The target is a TIR domain-containing protein from Pseudomonadota.

Target sequence: MARDIFVSYSQPDRDSAFALVQQLEARGLSAWIAPRDVSPAADWAAEIIDAIAGAKLMLLVFSGNSNDSDQVRREVERAVHKRLRILPFRIEDVLPSKSLEYFLSAQHWMDAFPPPLQPHIDRLCEHLEAVLGEHAAQPPPTEHRASLAAAPMHPPGAVDAVRLRRLETELARCIGPVAGHLVRGAARGGGDLHAIALRLAPEIDGEPERRNFLEACRQIDQGP

Starting nanobody, numbered sequentially like the target: EVQLVESGGGLVQPGGSLRLSCAASGRTDNVLWMGWYRQAPGKGRELVAGIIVINDKAGYADSVKGRFTISRDNAKNTLYLQMNSLRPEDTAVYYCAFKGEDDDKRDDLYLKYWGQGTLVTVSS

Modelled complex:
Amino acid sequence: MARDIFVSYSQPDRDSAFALVQQLEARGLSAWIAPRDVSPAADWAAEIIDAIAGAKLMLLVFSGNSNDSDQVRREVERAVHKRLRILPFRIEDVLPSKSLEYFLSAQHWMDAFPPPLQPHIDRLCEHLEAVLGEHAAQPPPTEHRASLAAAPMHPPGAVDAVRLRRLETELARCIGPVAGHLVRGAARGGGDLHAIALRLAPEIDGEPERRNFLEACRQIDQGP
Amino acid sequence: EVQLVESGGGLVQPGGSLRLSCAASGRTDNVLWMGWYRQAPGKGRELVAGIIVINDKAGYADSVKGRFTISRDNAKNTLYLQMNSLRPEDTAVYYCAFKGEDDDKRDDLYLKYWGQGTLVTVSS
Repeated sequence: MARDIFVSYSQPDRDSAFALVQQLEARGLSAWIAPRDVSPAADWAAEIIDAIAGAKLMLLVFSGNSNDSDQVRREVERAVHKRLRILPFRIEDVLPSKSLEYFLSAQHWMDAFPPPLQPHIDRLCEHLEAVLGEHAAQPPPTEHRASLAAAPMHPPGAVDAVRLRRLETELARCIGPVAGHLVRGAARGGGDLHAIALRLAPEIDGEPERRNFLEACRQIDQGP
Repeated sequence: EVQLVESGGGLVQPGGSLRLSCAASGRTDNVLWMGWYRQAPGKGRELVAGIIVINDKAGYADSVKGRFTISRDNAKNTLYLQMNSLRPEDTAVYYCAFKGEDDDKRDDLYLKYWGQGTLVTVSS
């Protein structure tokens, strides 16, 4: 029986991965996770390959542990070969290793930090409900997130903290509390408020919401 | 590491029953799967039954479905195989095996531990 979501995780993250699956399933989302869903009298490697091939999306529980896991890397590689959409859910504030970055740089990421964890899980579940409930077709990744953690080089032209907080509020209306993390990353890239907003706009899934966000940001820039 | 000791083998008549046990000691907290294999004289080792630790989901080879039942007692770290309606072709050395998740380096995805085996002979 095919499951919609293949959950990839490294063994040290097992408790986090299983807790996440319980919440997905409580919302009616269909998830496959080893070892629970492996057939007990079957070839486990073949079962994992088949589960990936039958899934609509891979949910990657991402941490320093998964960065170092050969099993996770092999699963990610197979998902990429099958053109399966991968959604990394970061449970630690670490960047992907070079080996994973090659495969994950075009994907949308979601974060599970800072505590508390539950609001991040709620947003993840809402996102998965929307993605899996909307379409038979895989949405193409259209934005790169690899430079989100790029070091700020110069003081910007002084976008003040008030304007940045207003920008964060507008972004949070579209994508929830992860907006704060993203605004801080985008601000480190420098530029005026408009430049920051343009770097953030791809985080918004819907075109009408994206347009509304950019218009709200123009009004912030005009106002006192 | 895990150490496995099988018991319960012996001589039995066709149609009889035996119950095999596999006692585990050592680190069992990351064991994911437990199972039984058998090896008849001059043949390769074959999977007989397996059980997933987290949910006790059991699976069987076709040759033993309906006759054999795998189970475990988590408090005792013990795996069981109840063998009913035994046939001469069930004659084999039976091995228990555990799979743990500790090994992320090879094409086989999980580390496997074996017991030394227990002989089952089905003969009149």

Every structure and binding outcome here is predicted, and none has been measured.

## Positions 59 and 104

What does G59K/D104T do to the starting nanobody? The modelled interface deteriorates sharply, leaving no reliable pose, so the parent stays. The binder's Gly59 grazes the target's Pro40 and Ala41, where lysine may not fit. Any benefit from removing Asp104, near the target's like-charged Asp70, is hidden.

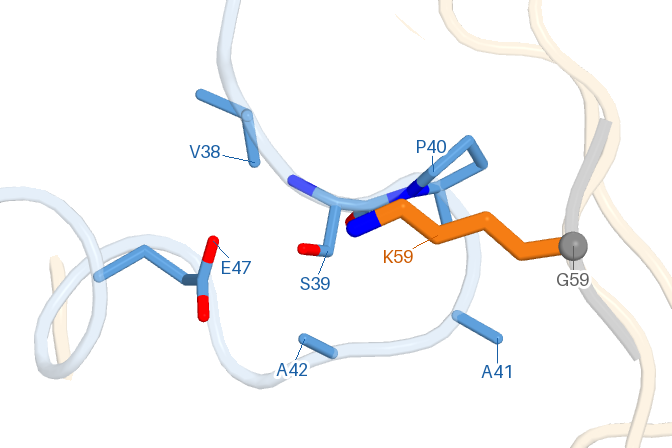
G59K overlaid on the parent's pose near target Pro40 and Ala41, with the old side chain gray, the new orange and target residues blue. Dashes in these pictures mark polar contacts in a single prediction; the discussion ignores those that don't recur across predictions.

## Positions 101 and 107

How does E101W/D107S fare? It is computed to be favorable and becomes the parent. In CDR3, Glu101 packs against the target's Gln11, whereas tryptophan's broad ring also covers Pro12, a plausible source of the gain. The pose shifts, and binder residue 107 makes no steady contact before or after.

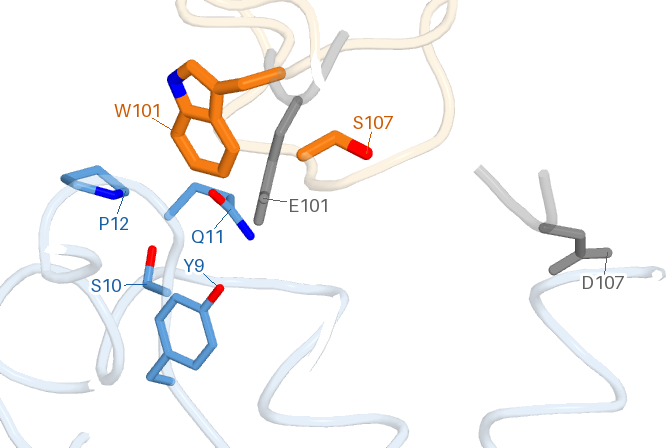
E101W/D107S with target Ser10, Gln11 and Pro12.

## Positions 99 and 109

What comes of K99L/L109K? The modelled interface is about as good as before, and the parent stays. Leu99 packs on the target's Trp44, which Lys99 only brushes. However, Lys109 gives up leucine's contact with that ring and merely grazes the target's Arg74, so the effects may cancel.

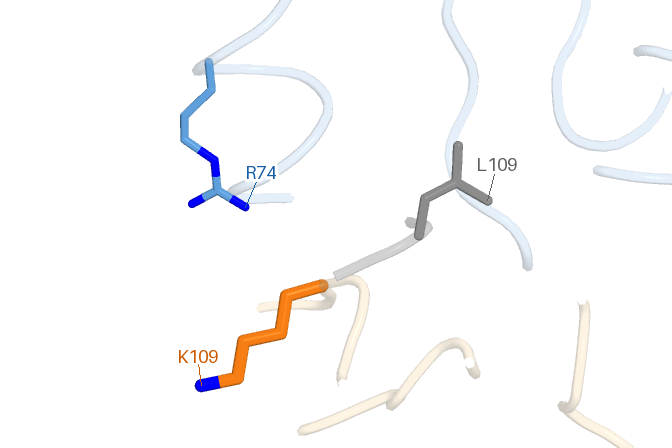
L109K near target Arg74, with the parent overlaid on the new pose.

## Positions 108 and 109

And D108P/L109I? This pair is computed to be unfavorable and is dropped. Pro108 adds the target's Asp70 to aspartate's contact with Gln71, while Ile109 trades the target's Trp44 for Arg74. Lost aromatic packing or a stiffer loop could be responsible.

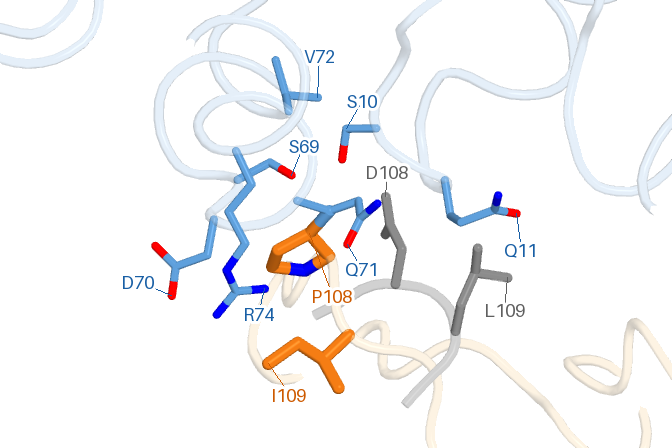
D108P/L109I with target Asp70, Gln71 and Arg74.

## Positions 52 and 55

How does CDR2 respond to I52V/N55T? The modelled interface deteriorates, so the parent stands. The shorter Val52 still touches the target's Pro35 and Pro40 but no longer reaches Trp44. Thr55 rests against the target's Arg36 without asparagine's hydrogen bond to its backbone. Either loss could matter.

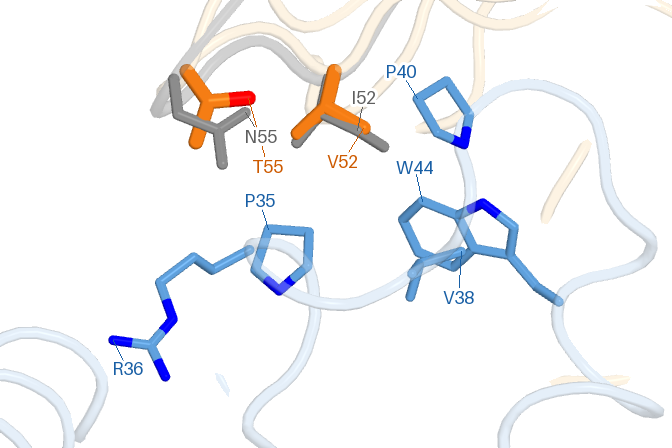
I52V/N55T with target Pro35, Arg36, Pro40 and Trp44.

## Positions 33 and 99

What happens with W33R/K99I? The modelled interface improves, making this the new parent. In CDR1, Arg33 keeps tryptophan's hydrogen bond to the target's Pro40 backbone and its packing on Trp44, and adds a bond to the Ala42 backbone. Arginine's multiple donors suit exposed carbonyls. Ile99 also packs on Trp44 where lysine scarcely touches, so neither mutation gets sole credit.

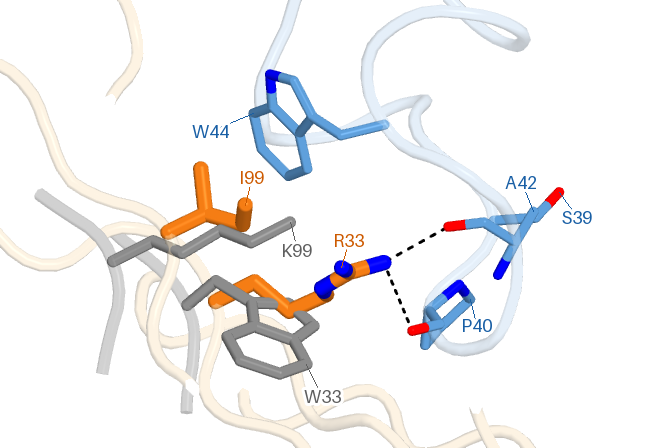
W33R/K99I with target Pro40, Ala42 and Trp44.

## Positions 57 and 112

What about K57R/K112Q? It is computed to be favorable and carries forward. Like lysine, Arg57 lies against the target's Pro40, but it also hydrogen-bonds to the backbone of Arg36 and Val38. That probably helps, since binder residue 112 has no steady contact either way. Elsewhere, the binder's Ser107 gains backbone bonds to the target's Asp70 and Gln71.

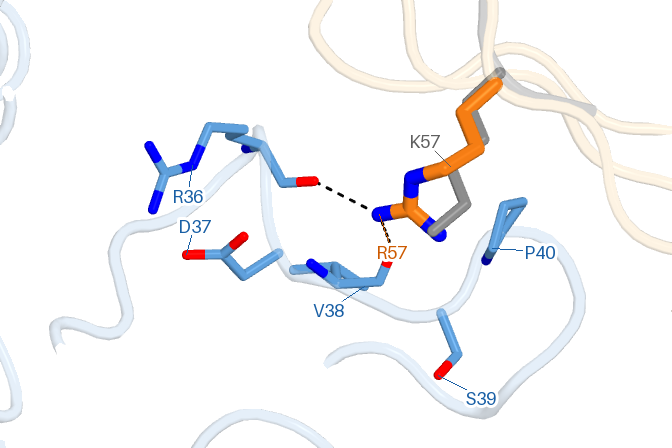
K57R with target Arg36, Val38 and Pro40.

## Positions 54, 100 and 105

Does I54L/G100A/K105G change anything? The modelled interface holds roughly level, and the parent is retained. Leu54 meets the same target residues as isoleucine: Phe18, Pro35 and Arg36. Binder positions 100 and 105 have no lasting contact in either design.

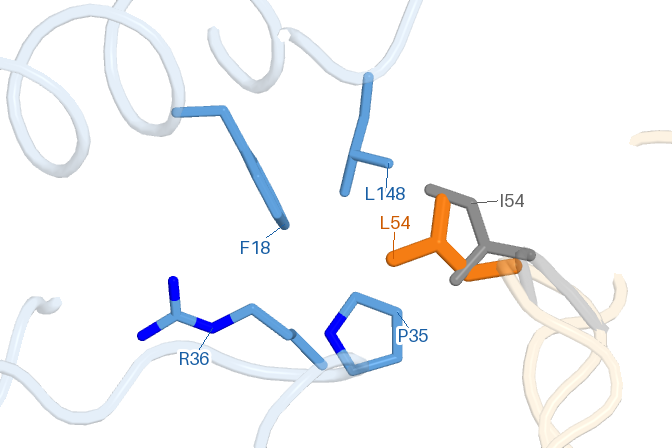
I54L near target Phe18, Pro35 and Arg36, with the parent overlaid on the new pose.

## Positions 54, 108 and 109

What does I54L/D108G/L109S do? The modelled interface improves, and all three mutations join the parent. Leu54 again preserves its contacts. Asp108's bonds to the target's Ser10, Gln11 and Ser69 give way to bonds from the Gly108 backbone to Ser69, Asp70 and Gln71. Ser109 largely abandons leucine's packing on the target's Asp70, Gln71 and Arg74, while the binder's Trp101 gains Ser10 and Gln71. Smaller residues may let CDR3 settle closer.

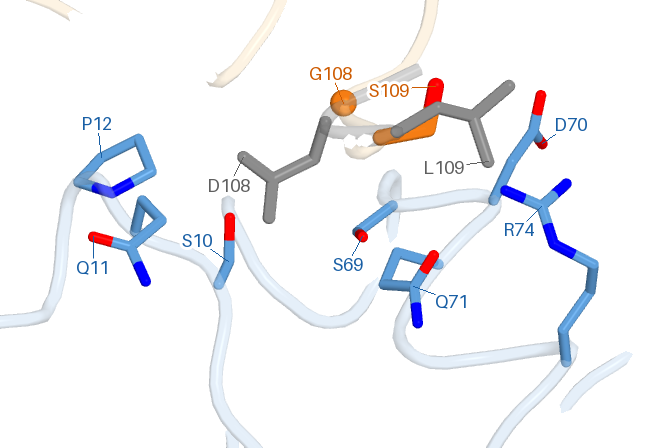
D108G/L109S with target Ser69, Asp70, Gln71 and Arg74.

## Positions 50, 54 and 110

How does G50D/L54F/Y110F turn out? It is computed to be strongly unfavorable, with no dependable pose, and is discarded. The binder's Gly50 skims the target's Pro40 and Ala41, so aspartate may crowd them. Phe54 also adds bulk, and Phe110 lacks the hydroxyl of a tyrosine that packs on the target's Trp44, Ile48 and Gln71. The cause remains open.

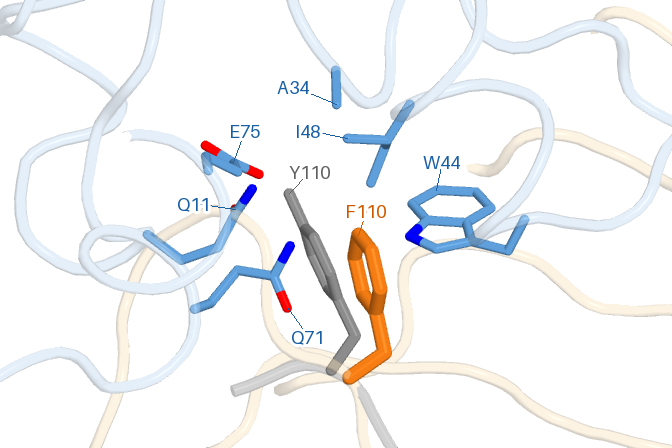
Y110F overlaid on the parent's pose near target Trp44, Ile48 and Gln71.

## Positions 50 and 108

What follows from G50N/G108S? The modelled interface deteriorates severely, again without a trustworthy pose, and the parent stays. Both mutations add side chains where binder glycines approach the target, one beside Pro40 and Ala41, the other along Ser69 to Gln71. Crowding at either is plausible.

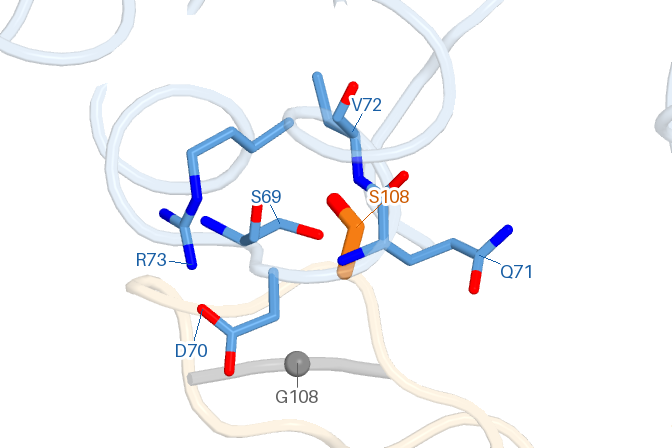
G108S overlaid on the parent's pose near target Ser69, Asp70 and Gln71.

## Positions 57 and 108

And R57Y/G108K? This design is computed to be highly unfavorable and is set aside. Neither Tyr57 nor Lys108 holds a steady contact. Arginine's bonds to the target's Arg36 and Val38 disappear, as do glycine's to Ser69, Asp70 and Gln71, suggesting that both loops lose their anchors.

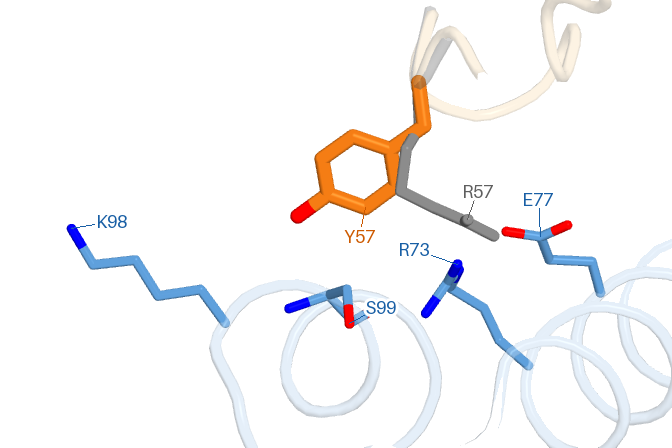
R57Y with target Arg73, Glu77, Lys98 and Ser99, the parent overlaid on the new pose.

## Positions 57 and 101

Where does R57T/W101S lead? The modelled interface deteriorates greatly, leaving the parent in place. Thr57 still touches the target's Pro40 but seems too short to make arginine's backbone bonds. Ser101 keeps only Gln11 from tryptophan's broad patch on the target, and the binder's Gly108 loses its bonds too.

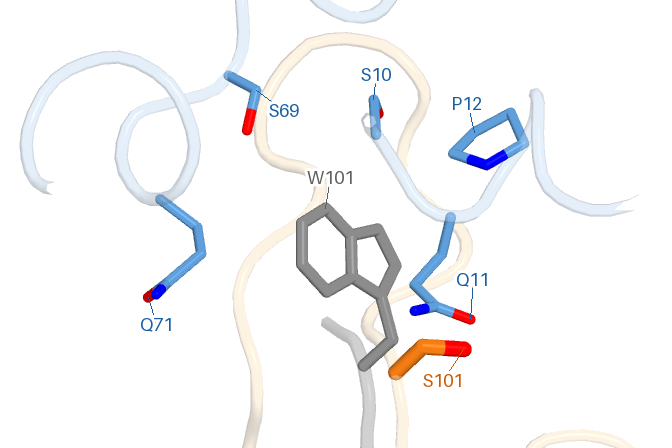
W101S with target Ser10, Gln11, Pro12 and Gln71.

## Positions 32, 57 and 110

What is the effect of L32D/R57T/Y110H? It is computed to be very unfavorable, yields no convincing pose, and is not kept. The binder's Leu32 packs on the target's Gln11, Pro35 and Trp44, a largely nonpolar setting where a charge is probably costly. Thr57 and His110 also shorten contacting side chains, so the blame may be shared.

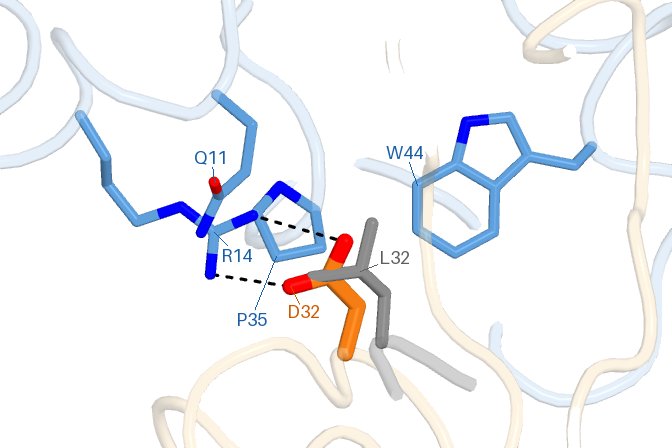
L32D with target Gln11, Pro35 and Trp44.

## Positions 32 and 108

How about L32I/G108S? The modelled interface deteriorates by a wide margin, and the parent stands. Ile32 keeps the target's Trp44 but loses Gln11 and Pro35. Ser108 retains backbone bonds to the target's Ser69 and Gln71 but not Asp70, and the binder's Trp101 slips off Ser10 and Gln71. Side-chain shape seems to matter at one or both positions.

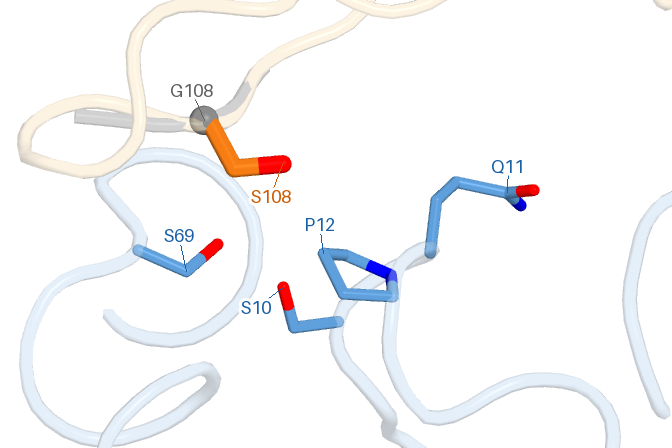
G108S with target Ser10, Gln11, Pro12 and Ser69.

## What this target wants

The best design carries W33R/I54L/K57R/K99I/E101W/D107S/D108G/L109S/K112Q. Its interface is confidently predicted and computed to be far more favorable than the starting one.

Final sequence: EVQLVESGGGLVQPGGSLRLSCAASGRTDNVLRMGWYRQAPGKGRELVAGIIVLNDRAGYADSVKGRFTISRDNAKNTLYLQMNSLRPEDTAVYYCAFIGWDDDKRSGSYLQYWGQGTLVTVSS

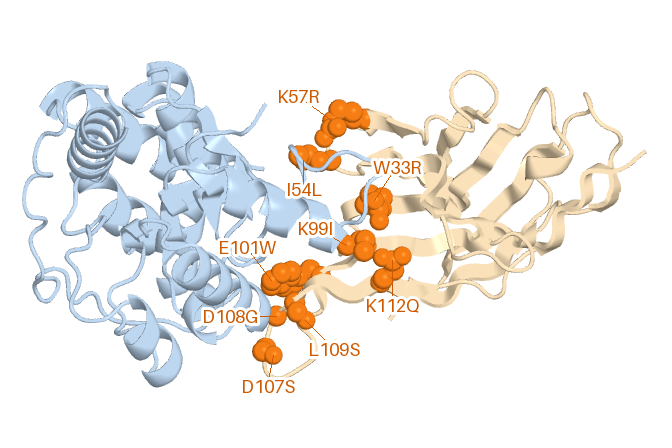
The final complex, with the target pale blue, the binder pale orange and mutated side chains as orange spheres.

The predictions favor surrounding the target's Trp44 with nonpolar surface from the binder's Leu32, Ile99 and Tyr110. They favor arginines at binder positions 33 and 57, bonding to the target's backbone from Arg36 to Ala42. The binder's Leu47, Ile52 and Leu54 add aliphatic packing along the target's Pro35 to Ala42 loop, and position 54 appears to accept isoleucine too.

In CDR3, the models prefer a large aromatic at 101 over the target's Ser10 to Pro12, and small residues at 107 to 109, with Gly108 bonding along the target's Ser69 to Gln71.

They argue against adding side chains at the binder's Gly50, Gly59 or Gly108, shrinking Trp101, or replacing Leu32 or Arg57. These mutations all come in combinations, so each individual preference remains an inference.